Researcher: The target is a CBS domain-containing protein from Magnetospirillum, possibly one domain of it. The two sequences are below.

Target sequence: MTVRSVLDAKTKGTGEVVSIRPDALVTEAAQLLARHRIGAVPVIEAGHLVGILSERDIVRALAHSPESLGKTRVRALMTPEVFVARETDALDAVLELMSTKRIRHLPVVDRDGVVIGIVTLGDVAWARERELES

Starting design, the binder: MDERERRREREERELEEERAFLLEDLEENREIFEKLKDDIRRNGGNRKMGRKFLKVILKLLRSKKAEIFELDGFLRRRRRQ

Structure prediction before any mutation:
């Protein structure tokens, strides 16, 4: 089983990647996460992955400095050094990477380096369940 | 124990850890939500912006609860097999 099969099960074949620019406001990112019911969003600038921003990052920032969050840009809060998976990676290798690096949201790139999605441990569970149904 | 069974056990352990993390995160977010709600009720700061944040946080809490429920369902089904 590959990461691609997990993404295909997750997106139901729509193929649209939810992302945000580093110059966007963090409040915009929070609304995007809530609207799409996702825990993290890749940060993309000029087609390149430059970071990741999670719900946890936003909520913790709100708890610390709610007054300044309304002016905070995604670039200021995102994690800029991001591990990625490739769509062809074996699922076992990805799970081990996420476990050892304590990654909860792992962006996935295609052979050209373009972000095609994000994988979570919950996504793995869902993909395995779909496999058993067939 | 063969490799497929070791892999399944590792996956279950990782998913149990993820469930525990999500539950802790949910509790933390709920506490932040209650604090923000209290701050808005006391009429401090920007009430309109505060209400927008409350709505967003509430949606995120619901989404996290749904994620936990799905993970619980998966883990229960694997234990029966």
């Amino acid at each position: 089983m590959t990461v691609r099969s997990v993404l295909d099960a997750k997106t139901k074949g729509t193929g649209e990647v939810v992302s945000i620019r580093p110059d966007a406001l963090v409040t915009e990112a929070a609304q995007l996460l809530a609207r799409h019911r996702i825990g993290a969003v890749p940060v993309i600038e000029a087609g390149h992955l430059v970071g990741i921003l999670s719900e946890r990052d936003i909520v913790r920032a709100l708890a610390h400095s709610p007054e300044s969050l309304g002016k905070t840009r995604v670039r200021a809060l995102m994690t800029p050094e991001v591990f990625v998976a490739r769509e062809t990676d074996a699922l076992d290798a990805v799970l081990e990477l996420m476990s050892t690096k304590r990654i909860r949201h792992l962006p996935v790139v295609d052979r050209d380096g373009v972000v095609i999605g994000i994988v979570t441990l919950g996504d793995v569970a869902w993909a395995r369940e779909r496999e058993l149904e067939s | 124990m063969d490799e497929r069974e070791r892999r399944r056990e590792r996956e279950e352990r990782e998913l149990e850890e993820e469930r525990a993390f999500l539950l802790e995160d949910l509790e933390e977010n709920r506490e932040i939500f209650e604090k923000l709600k209290d701050d808005i009720r006391r009429n401090g700061g920007n009430r309109k912006m505060g209400r927008k944040f409350l709505k967003v946080i509430l949606k995120l809490l619901r989404s996290k609860k749904a994620e936990i429920f799905e993970l619980d369902g998966f883990l229960r089904r694997r234990r029966r097999q």

How does this 81-residue binder sit before anything changes?

Modeller: It lays two helices against the target's helices. On helix 1, binder Glu11 pairs with target Arg128, Glu18 with Arg104, and Asp25 and Glu28 with Arg56, while Ile32 and Leu36 meet Val59, Leu62 and Ala63. On helix 2, Phe53, Val56 and Leu60 cover a greasy patch around Ala30, Leu33 and Leu62, Lys64 pairs with Glu55, and Phe74 rests on Ala125 and Glu129. All structures and binding outcomes here are a model's computations; no assay has tested them.

Researcher: Take p.Ile32Ala with p.Phe74His. Ile32 touches target Val59 and Ala63; Phe74 touches Ala125 and Glu129. Sort the pair into one of three bins: stronger binder, weaker binder, or no change.

Modeller: No change is predicted, so the working design stays as it is. Ala32 keeps only a faint touch on Val59 and Ala63, while His74 meets Trp126 and hydrogen-bonds to Glu129. The new polar contact may offset the lost bulk.

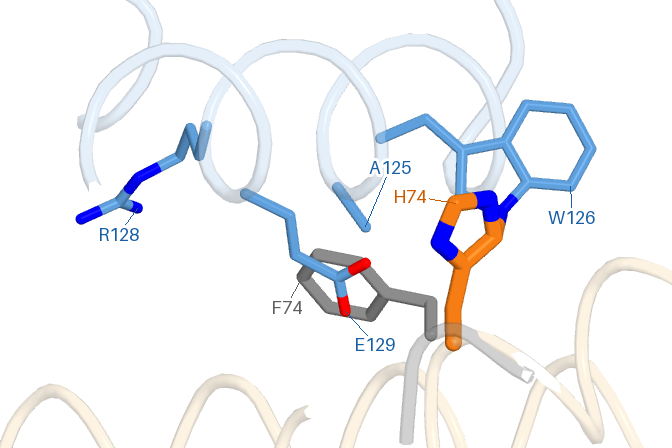
Binder p.Phe74His, with the old side chain gray, the new one orange and target residues Ala125, Trp126, Arg128 and Glu129 blue. The close-ups each come from a single predicted structure, whose polar contacts are dashed; only those that persist from model to model count as bonds in the text.

Researcher: Next, p.Lys64His on helix 2, where Lys64 forms a salt bridge with target Glu55. Does it leave the binding affinity intact?

Modeller: No, affinity is predicted to drop, and by a lot. The substitution is dropped. The model doesn't settle on a placement for His64, so there are no new contacts to read. Histidine is mostly uncharged at neutral pH, so a weakened pairing with Glu55 is the likely reason.

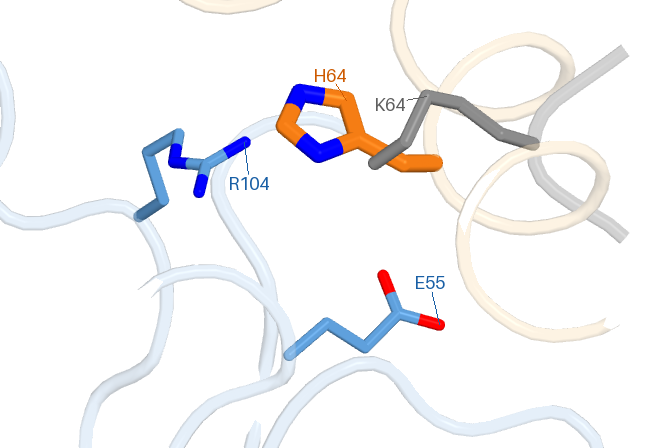
Binder p.Lys64His beside target Glu55 and Arg104.

Researcher: On helix 1, Glu18 pairs with target Arg104 and lies against Leu121. What's the binding outcome of p.Glu18Met?

Modeller: An improvement, by prediction, and Met18 joins the working design. It now touches Ser99, Arg102, Arg104 and Leu121, and binder Leu22 also reaches Arg104. A long, nonpolar side chain probably gains more from this broad contact than the salt bridge gave.

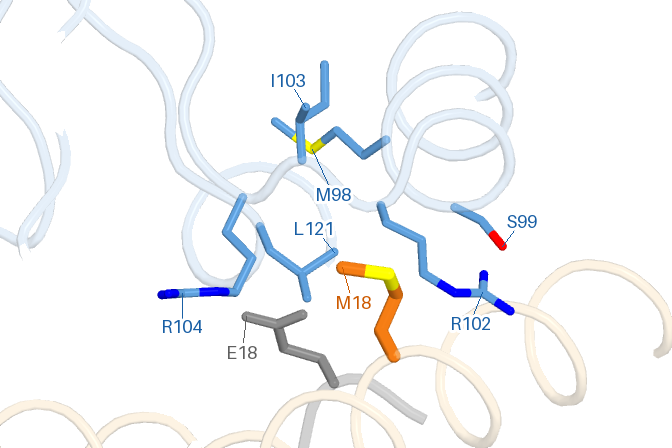
Binder p.Glu18Met among target Met98, Ser99, Arg102, Ile103, Arg104 and Leu121.

Researcher: Now p.Glu11Thr together with p.Asp25Tyr, both on helix 1. Glu11 pairs with target Arg128 and touches Leu95, with Asp92 a like charge nearby. Asp25 pairs with Arg56, near the like charge of Glu55. If the binder carried both, would its binding get stronger?

Modeller: No, it is predicted to weaken severely, and the working design is unchanged. Neither new side chain gets a trustworthy position. Each substitution removes a negative charge that faces an arginine, a plausible cause, but the variant can't say which loss matters more.

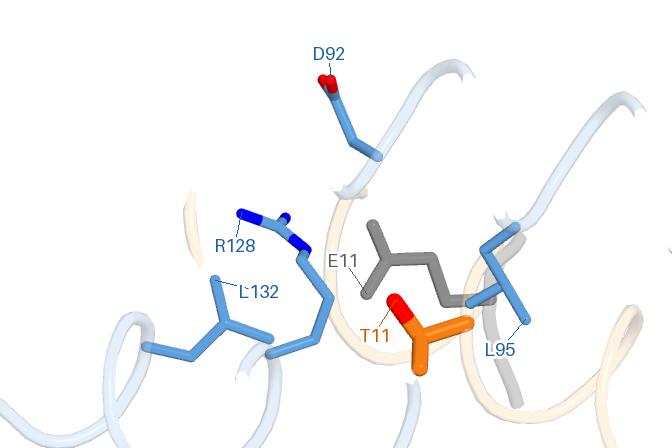
Binder p.Glu11Thr laid onto the earlier design's pose, near target Asp92, Leu95, Arg128 and Leu132.

Researcher: Lys59, on helix 2, rests against target Ala34. If p.Lys59Tyr went in, would the complex be more or less stable?

Modeller: About equally stable, according to the model, so Lys59 stays. Tyr59 still rests against Ala34, though binder Leu36 loses Leu62. With the local contact unchanged, this position seems not to depend on lysine's charge.

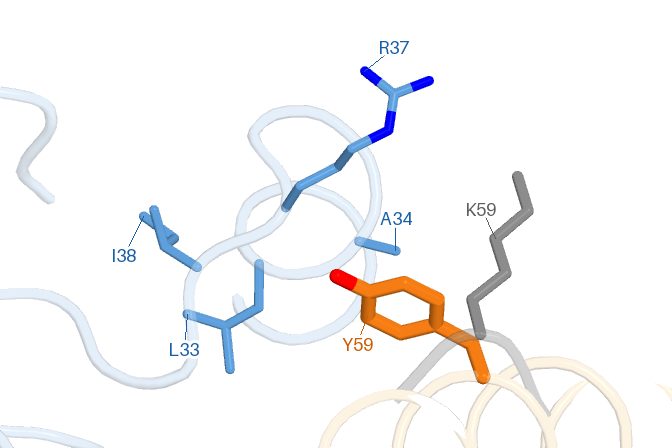
Binder p.Lys59Tyr near target Leu33, Ala34, Arg37 and Ile38.

Researcher: p.Met18Val with p.Leu60Val. Met18 covers target Ser99, Arg102, Arg104 and Leu121; Leu60, on helix 2, covers Leu33, Ala34 and Glu55. Which bin: stronger, weaker or no change?

Modeller: Weaker binder, by a wide predicted margin, so both original residues remain. The model offers no reliable pose for either valine. Both substitutions shorten a nonpolar side chain, so lost reach is a fair guess, with the two effects unseparated.

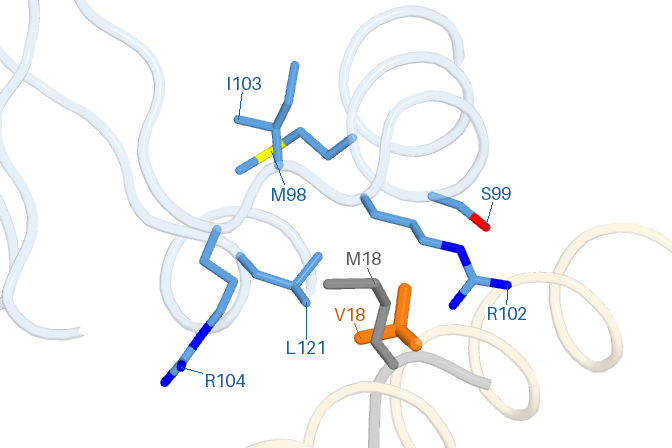
Binder p.Met18Val near target Met98, Ser99, Arg102, Ile103, Arg104 and Leu121.

Researcher: Ile32 again, alone this time: it sits on target Val59 and Ala63. Does p.Ile32Val leave affinity intact?

Modeller: Yes, affinity is predicted to stay about where it was, and the working design keeps Ile32. Val32 touches the same two residues, although Leu36 loses Leu62. Valine is only slightly smaller and just as nonpolar, which probably explains the tolerance.

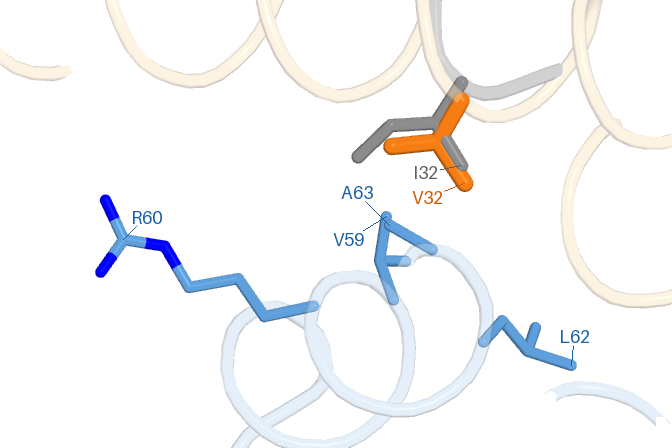
Binder p.Ile32Val near target Val59, Arg60, Leu62 and Ala63.

Researcher: p.Asp25Tyr returns, now with p.Phe53Tyr. Asp25 still pairs with target Arg56; Phe53, on helix 2, is buried against Thr27, Leu62 and Leu69. What's the binding outcome?

Modeller: A large predicted reduction, and neither is kept. Neither tyrosine can be placed with confidence. The pair removes a charge facing Arg56 and adds a hydroxyl in a mostly nonpolar spot; either could hurt, and nothing here separates them.

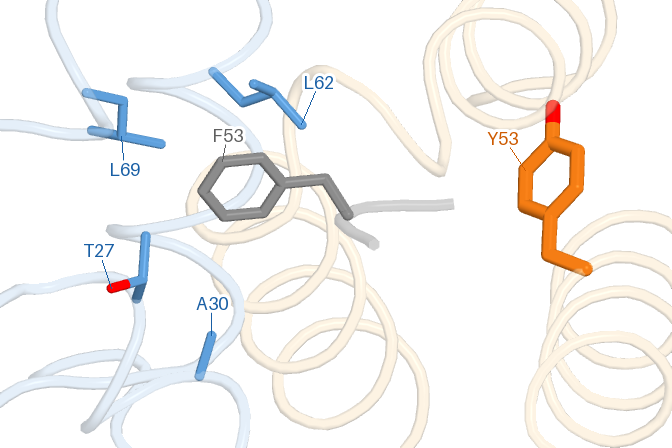
Binder p.Phe53Tyr laid onto the earlier design's pose, near target Thr27, Ala30, Leu62 and Leu69.

Researcher: p.Glu67Thr with p.Gln81Tyr. Glu67, on helix 2, has a salt bridge to target Arg104. Gln81, in the end loop, only grazes Glu129 and Glu133. Would binding get stronger?

Modeller: No, the model expects it to weaken greatly, so the working design holds. Neither Thr67 nor Tyr81 makes a lasting contact, and Met18 loses its touch on Arg104. Losing the charge pair with Arg104 is the likelier cause, since Gln81 had little to lose.

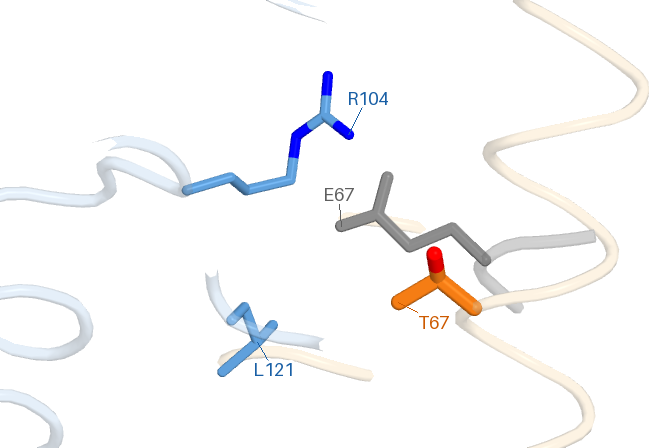
Binder p.Glu67Thr near target Arg104 and Leu121.

Researcher: p.Glu28Gln with p.Gln81Met. Glu28, on helix 1, pairs with target Arg60, and Gln81 still only grazes the two glutamates. Is the complex more or less stable with both?

Modeller: More stable, the model predicts, and both substitutions are carried forward. Gln28 hydrogen-bonds to Arg60, and Met81 lies against Glu133. Elsewhere Leu36 loses Leu62, and Arg78 loses a salt bridge with Glu129. Met81's firmer contact may help, but the pair shares the credit.

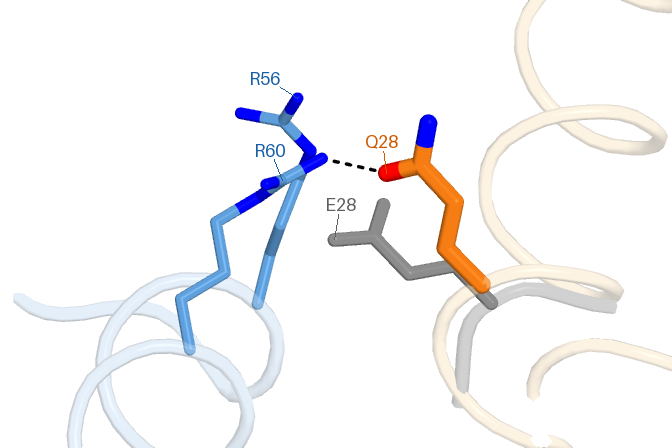
Binder p.Glu28Gln near target Arg56 and Arg60.

Researcher: Back to two acids: p.Glu11Lys with p.Glu67Leu. Glu11 pairs with target Arg128 and touches Leu95; Glu67 pairs with Arg104. Stronger, weaker or no change?

Modeller: Weaker binder, and the predicted loss is large; both glutamates stay. Neither new side chain has a dependable position. Lys11 would bring positive charge towards Arg128, and Leu67 can't pair with Arg104, so lost charge matching is the probable reason, without a split between the two.

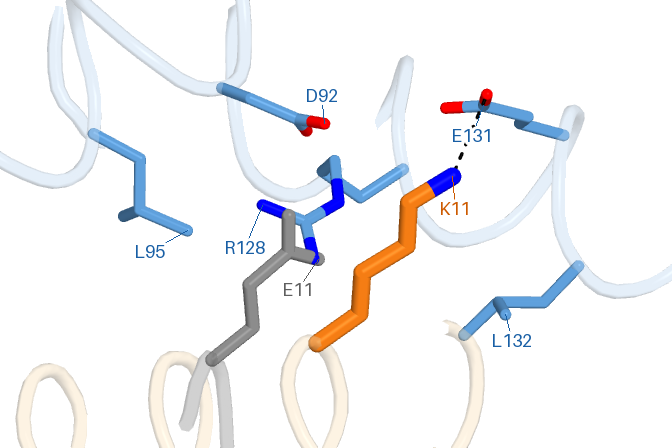
Binder p.Glu11Lys near target Asp92, Leu95, Arg128, Glu131 and Leu132.

Researcher: Phe74, on helix 2, now touches target Ala125, Trp126 and Glu129. Does p.Phe74Tyr on its own leave affinity intact?

Modeller: No, affinity is predicted to fall sharply, and Phe74 remains. Tyr74 keeps Ala125 and Glu129 but loses Trp126, and Glu67 no longer lies against Arg104, though their salt bridge survives. Those changes look too small to explain the drop, and polarity alone is a poor answer, because p.Phe74His passed in its pair.

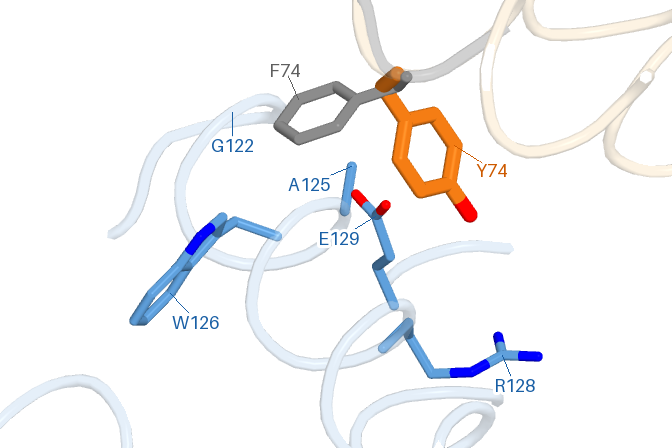
Binder p.Phe74Tyr near target Gly122, Ala125, Trp126, Arg128 and Glu129.

Researcher: p.Glu67Phe with p.Arg78Ser, both on helix 2. Glu67 pairs with target Arg104; Arg78 has only light contact with Arg128, Glu129 and Leu132. What's the outcome?

Modeller: A reduction, predicted to be large, so neither is adopted. Both new residues lack a clear placement. Phe67 can't replace the salt bridge to Arg104, which may be the main loss, though p.Arg78Ser isn't ruled out.

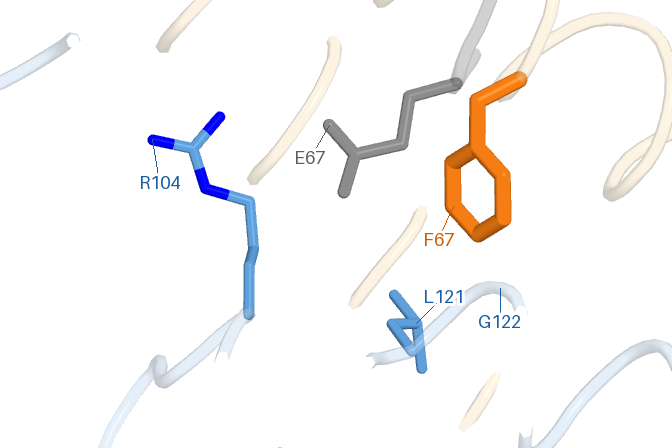
Binder p.Glu67Phe near target Arg104, Leu121 and Gly122.

Researcher: p.Asn29Tyr with p.Phe74Val. Asn29, on helix 1, touches target Val59; Phe74 touches Ala125, Trp126 and Glu129. Would binding get stronger?

Modeller: No, it is predicted to stay about the same, and the working design is retained. Tyr29 touches Glu55 and Val59 and hydrogen-bonds to Glu55 and to the backbone of Arg56. Val74 keeps all three of Phe74's contacts. Meanwhile Glu14 loses Glu96, and Glu17 loses its hydrogen bond to Ser99, so gains and losses may cancel.

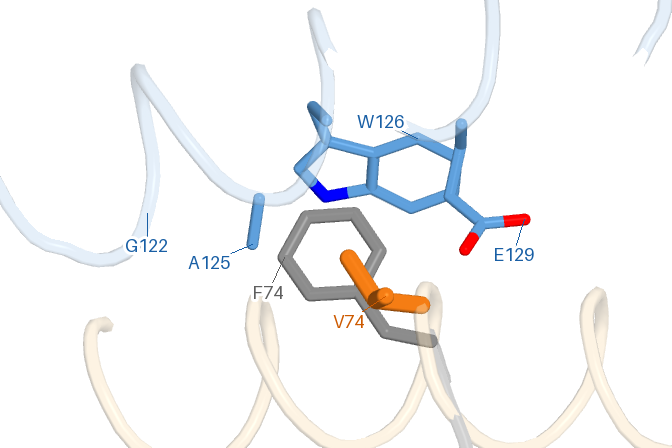
Binder p.Phe74Val near target Gly122, Ala125, Trp126 and Glu129.

Researcher: p.Glu11Arg with p.Glu17Pro on helix 1. Glu11 pairs with target Arg128 and touches Leu95; Glu17 hydrogen-bonds to Ser99. More stable or less?

Modeller: Much less stable, in the model's estimate, and both glutamates stay. No believable pose emerges for either residue. Arg11 would face Arg128 with like charge, and proline tends to disrupt a helix; either could be enough, so the blame can't be divided.

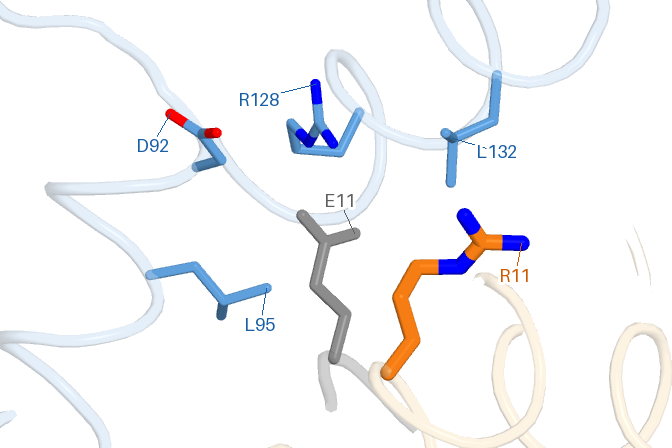
Binder p.Glu11Arg laid onto the earlier design's pose, near target Asp92, Leu95, Arg128 and Leu132.

Researcher: Leu71, on helix 2, sits against target Leu121. Sort p.Leu71Trp: stronger, weaker or no change?

Modeller: Weaker binder, with a large predicted loss, so Leu71 is kept. The model can't place Trp71 reliably. Tryptophan is much bulkier than leucine, and the space beside Leu121 is probably too tight for it.

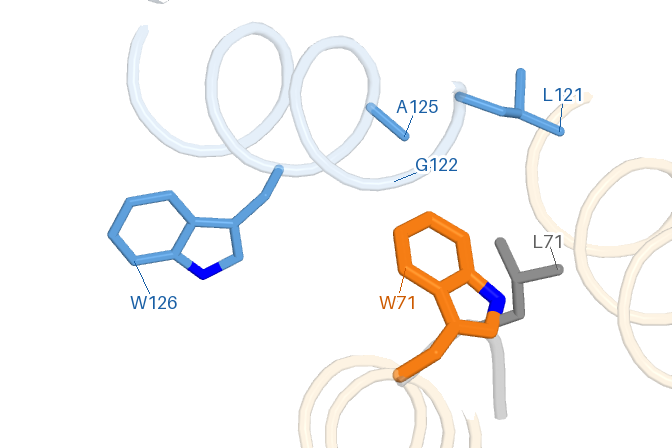
Binder p.Leu71Trp near target Leu121, Gly122, Ala125 and Trp126.

Researcher: p.Arg8Ile with p.Val56Trp. Arg8, on helix 1, has no lasting contact with the target; Val56, on helix 2, touches Ala30. Is affinity left intact?

Modeller: No, affinity is predicted to increase, and both substitutions enter the working design. Ile8 reaches Leu132. Trp56 covers Ala30, Glu55, Ile58 and Val59 and hydrogen-bonds to the backbone of Ala30. Lys64 does lose its salt bridge with Glu55. The added nonpolar contact is the likely benefit, with credit shared by the pair.

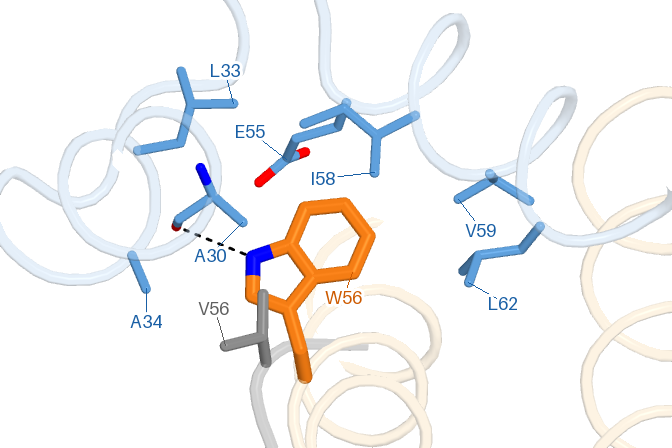
Binder p.Val56Trp near target Ala30, Leu33, Ala34, Glu55, Ile58, Val59 and Leu62.

Researcher: p.Glu14Met with p.Ile32Phe, both on helix 1. Glu14 touches target Glu96 and Ser99, with Glu96 a like charge; Ile32 touches Val59, Leu62 and Ala63. What's the binding outcome?

Modeller: A predicted reduction, plain but not drastic, so both are left out. Met14 adds Leu95, and Phe32 keeps the same three neighbors. But Leu36 loses Pro66, while Arg47 and Met49 lose Glu67. The bulkier Phe32 may disturb that end of the interface, though the pair leaves this open.

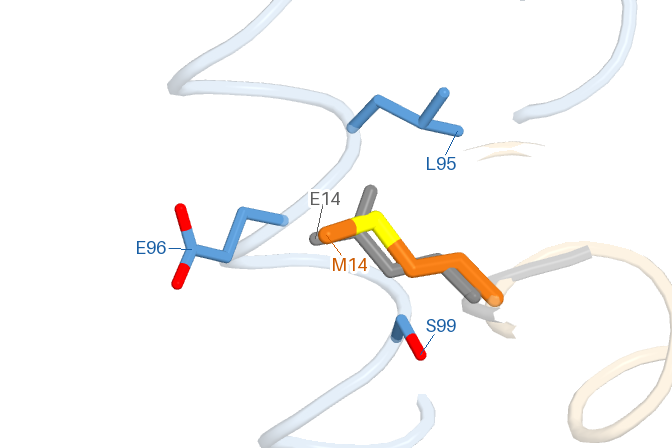
Binder p.Glu14Met near target Leu95, Glu96 and Ser99.

Researcher: p.Leu15Ala with p.Asn29His, again on helix 1. Leu15 lightly touches target Leu95, Leu121 and Ala125; Asn29 touches Val59. Would binding get stronger?

Modeller: No, it is predicted to weaken badly, and the working design stands. Ala15 has no steady contact, while His29 still touches Val59. Asp25 gains a salt bridge with Arg104, but Arg4 and Ile8 lose Leu132, and Glu11 loses Leu95. Losing nonpolar bulk at 15 may loosen this stretch, though p.Asn29His could contribute.

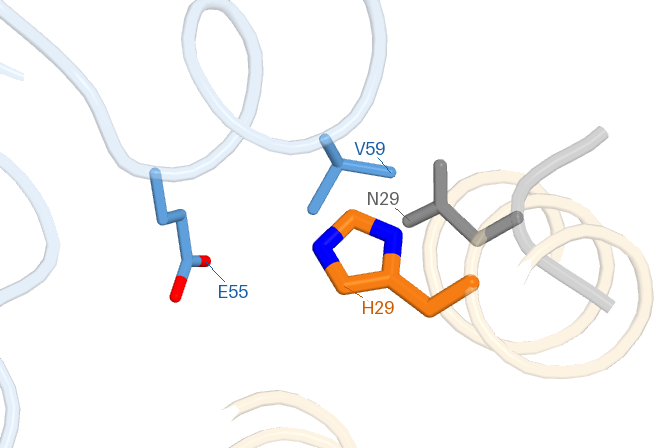
Binder p.Asn29His near target Glu55 and Val59.

Researcher: Which design is the overall best, then?

Modeller: The working design with Ile8, Met18, Gln28, Trp56 and Met81, which is predicted to bind far better than the start.

Final design, the binder: MDERERRIEREERELEEMRAFLLEDLEQNREIFEKLKDDIRRNGGNRKMGRKFLKWILKLLRSKKAEIFELDGFLRRRRRM

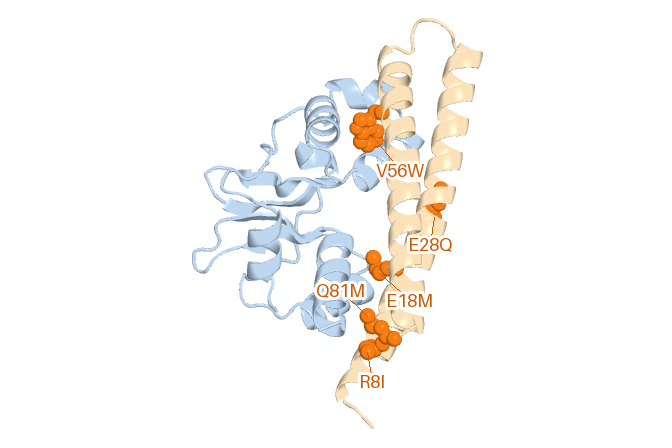
The whole final complex, with the target pale blue, the binder pale orange and the side chains that differ from the start as orange spheres.

Researcher: What does this target want from a binder?

Modeller: The predictions favor nonpolar side chains over its greasy patches and acids facing its arginines. On helix 2, Phe53, Trp56 and Leu60 cover the patch around Ala30, Ile58, Val59 and Leu62. On helix 1, Met18 spans Ser99 to Leu121, and its gain is the clearest, because it was tested alone. Trp56 came with Ile8, and Gln28 with Met81, so those gains belong to pairs.

Acids are favored at 11, 25 and 67, facing Arg128, Arg56 and Arg104. Every replacement tried there fares far worse, but always alongside another substitution. Lys64 is also favored over histidine, although its salt bridge with Glu55 is gone from the final model.

Size matters too. Position 71 favors leucine over tryptophan. Position 32 tolerates valine, and alanine in a pair, while phenylalanine appears only in a weaker pair. Position 74 is harder to read: tyrosine alone is costly, yet histidine and valine pass in pairs. Position 59 accepts tyrosine without gain.

So the predictions advise against removing or reversing the charges that face the arginines, trimming Met18 and Leu60 together, crowding Leu121 with a tryptophan at 71, or putting proline within helix 1.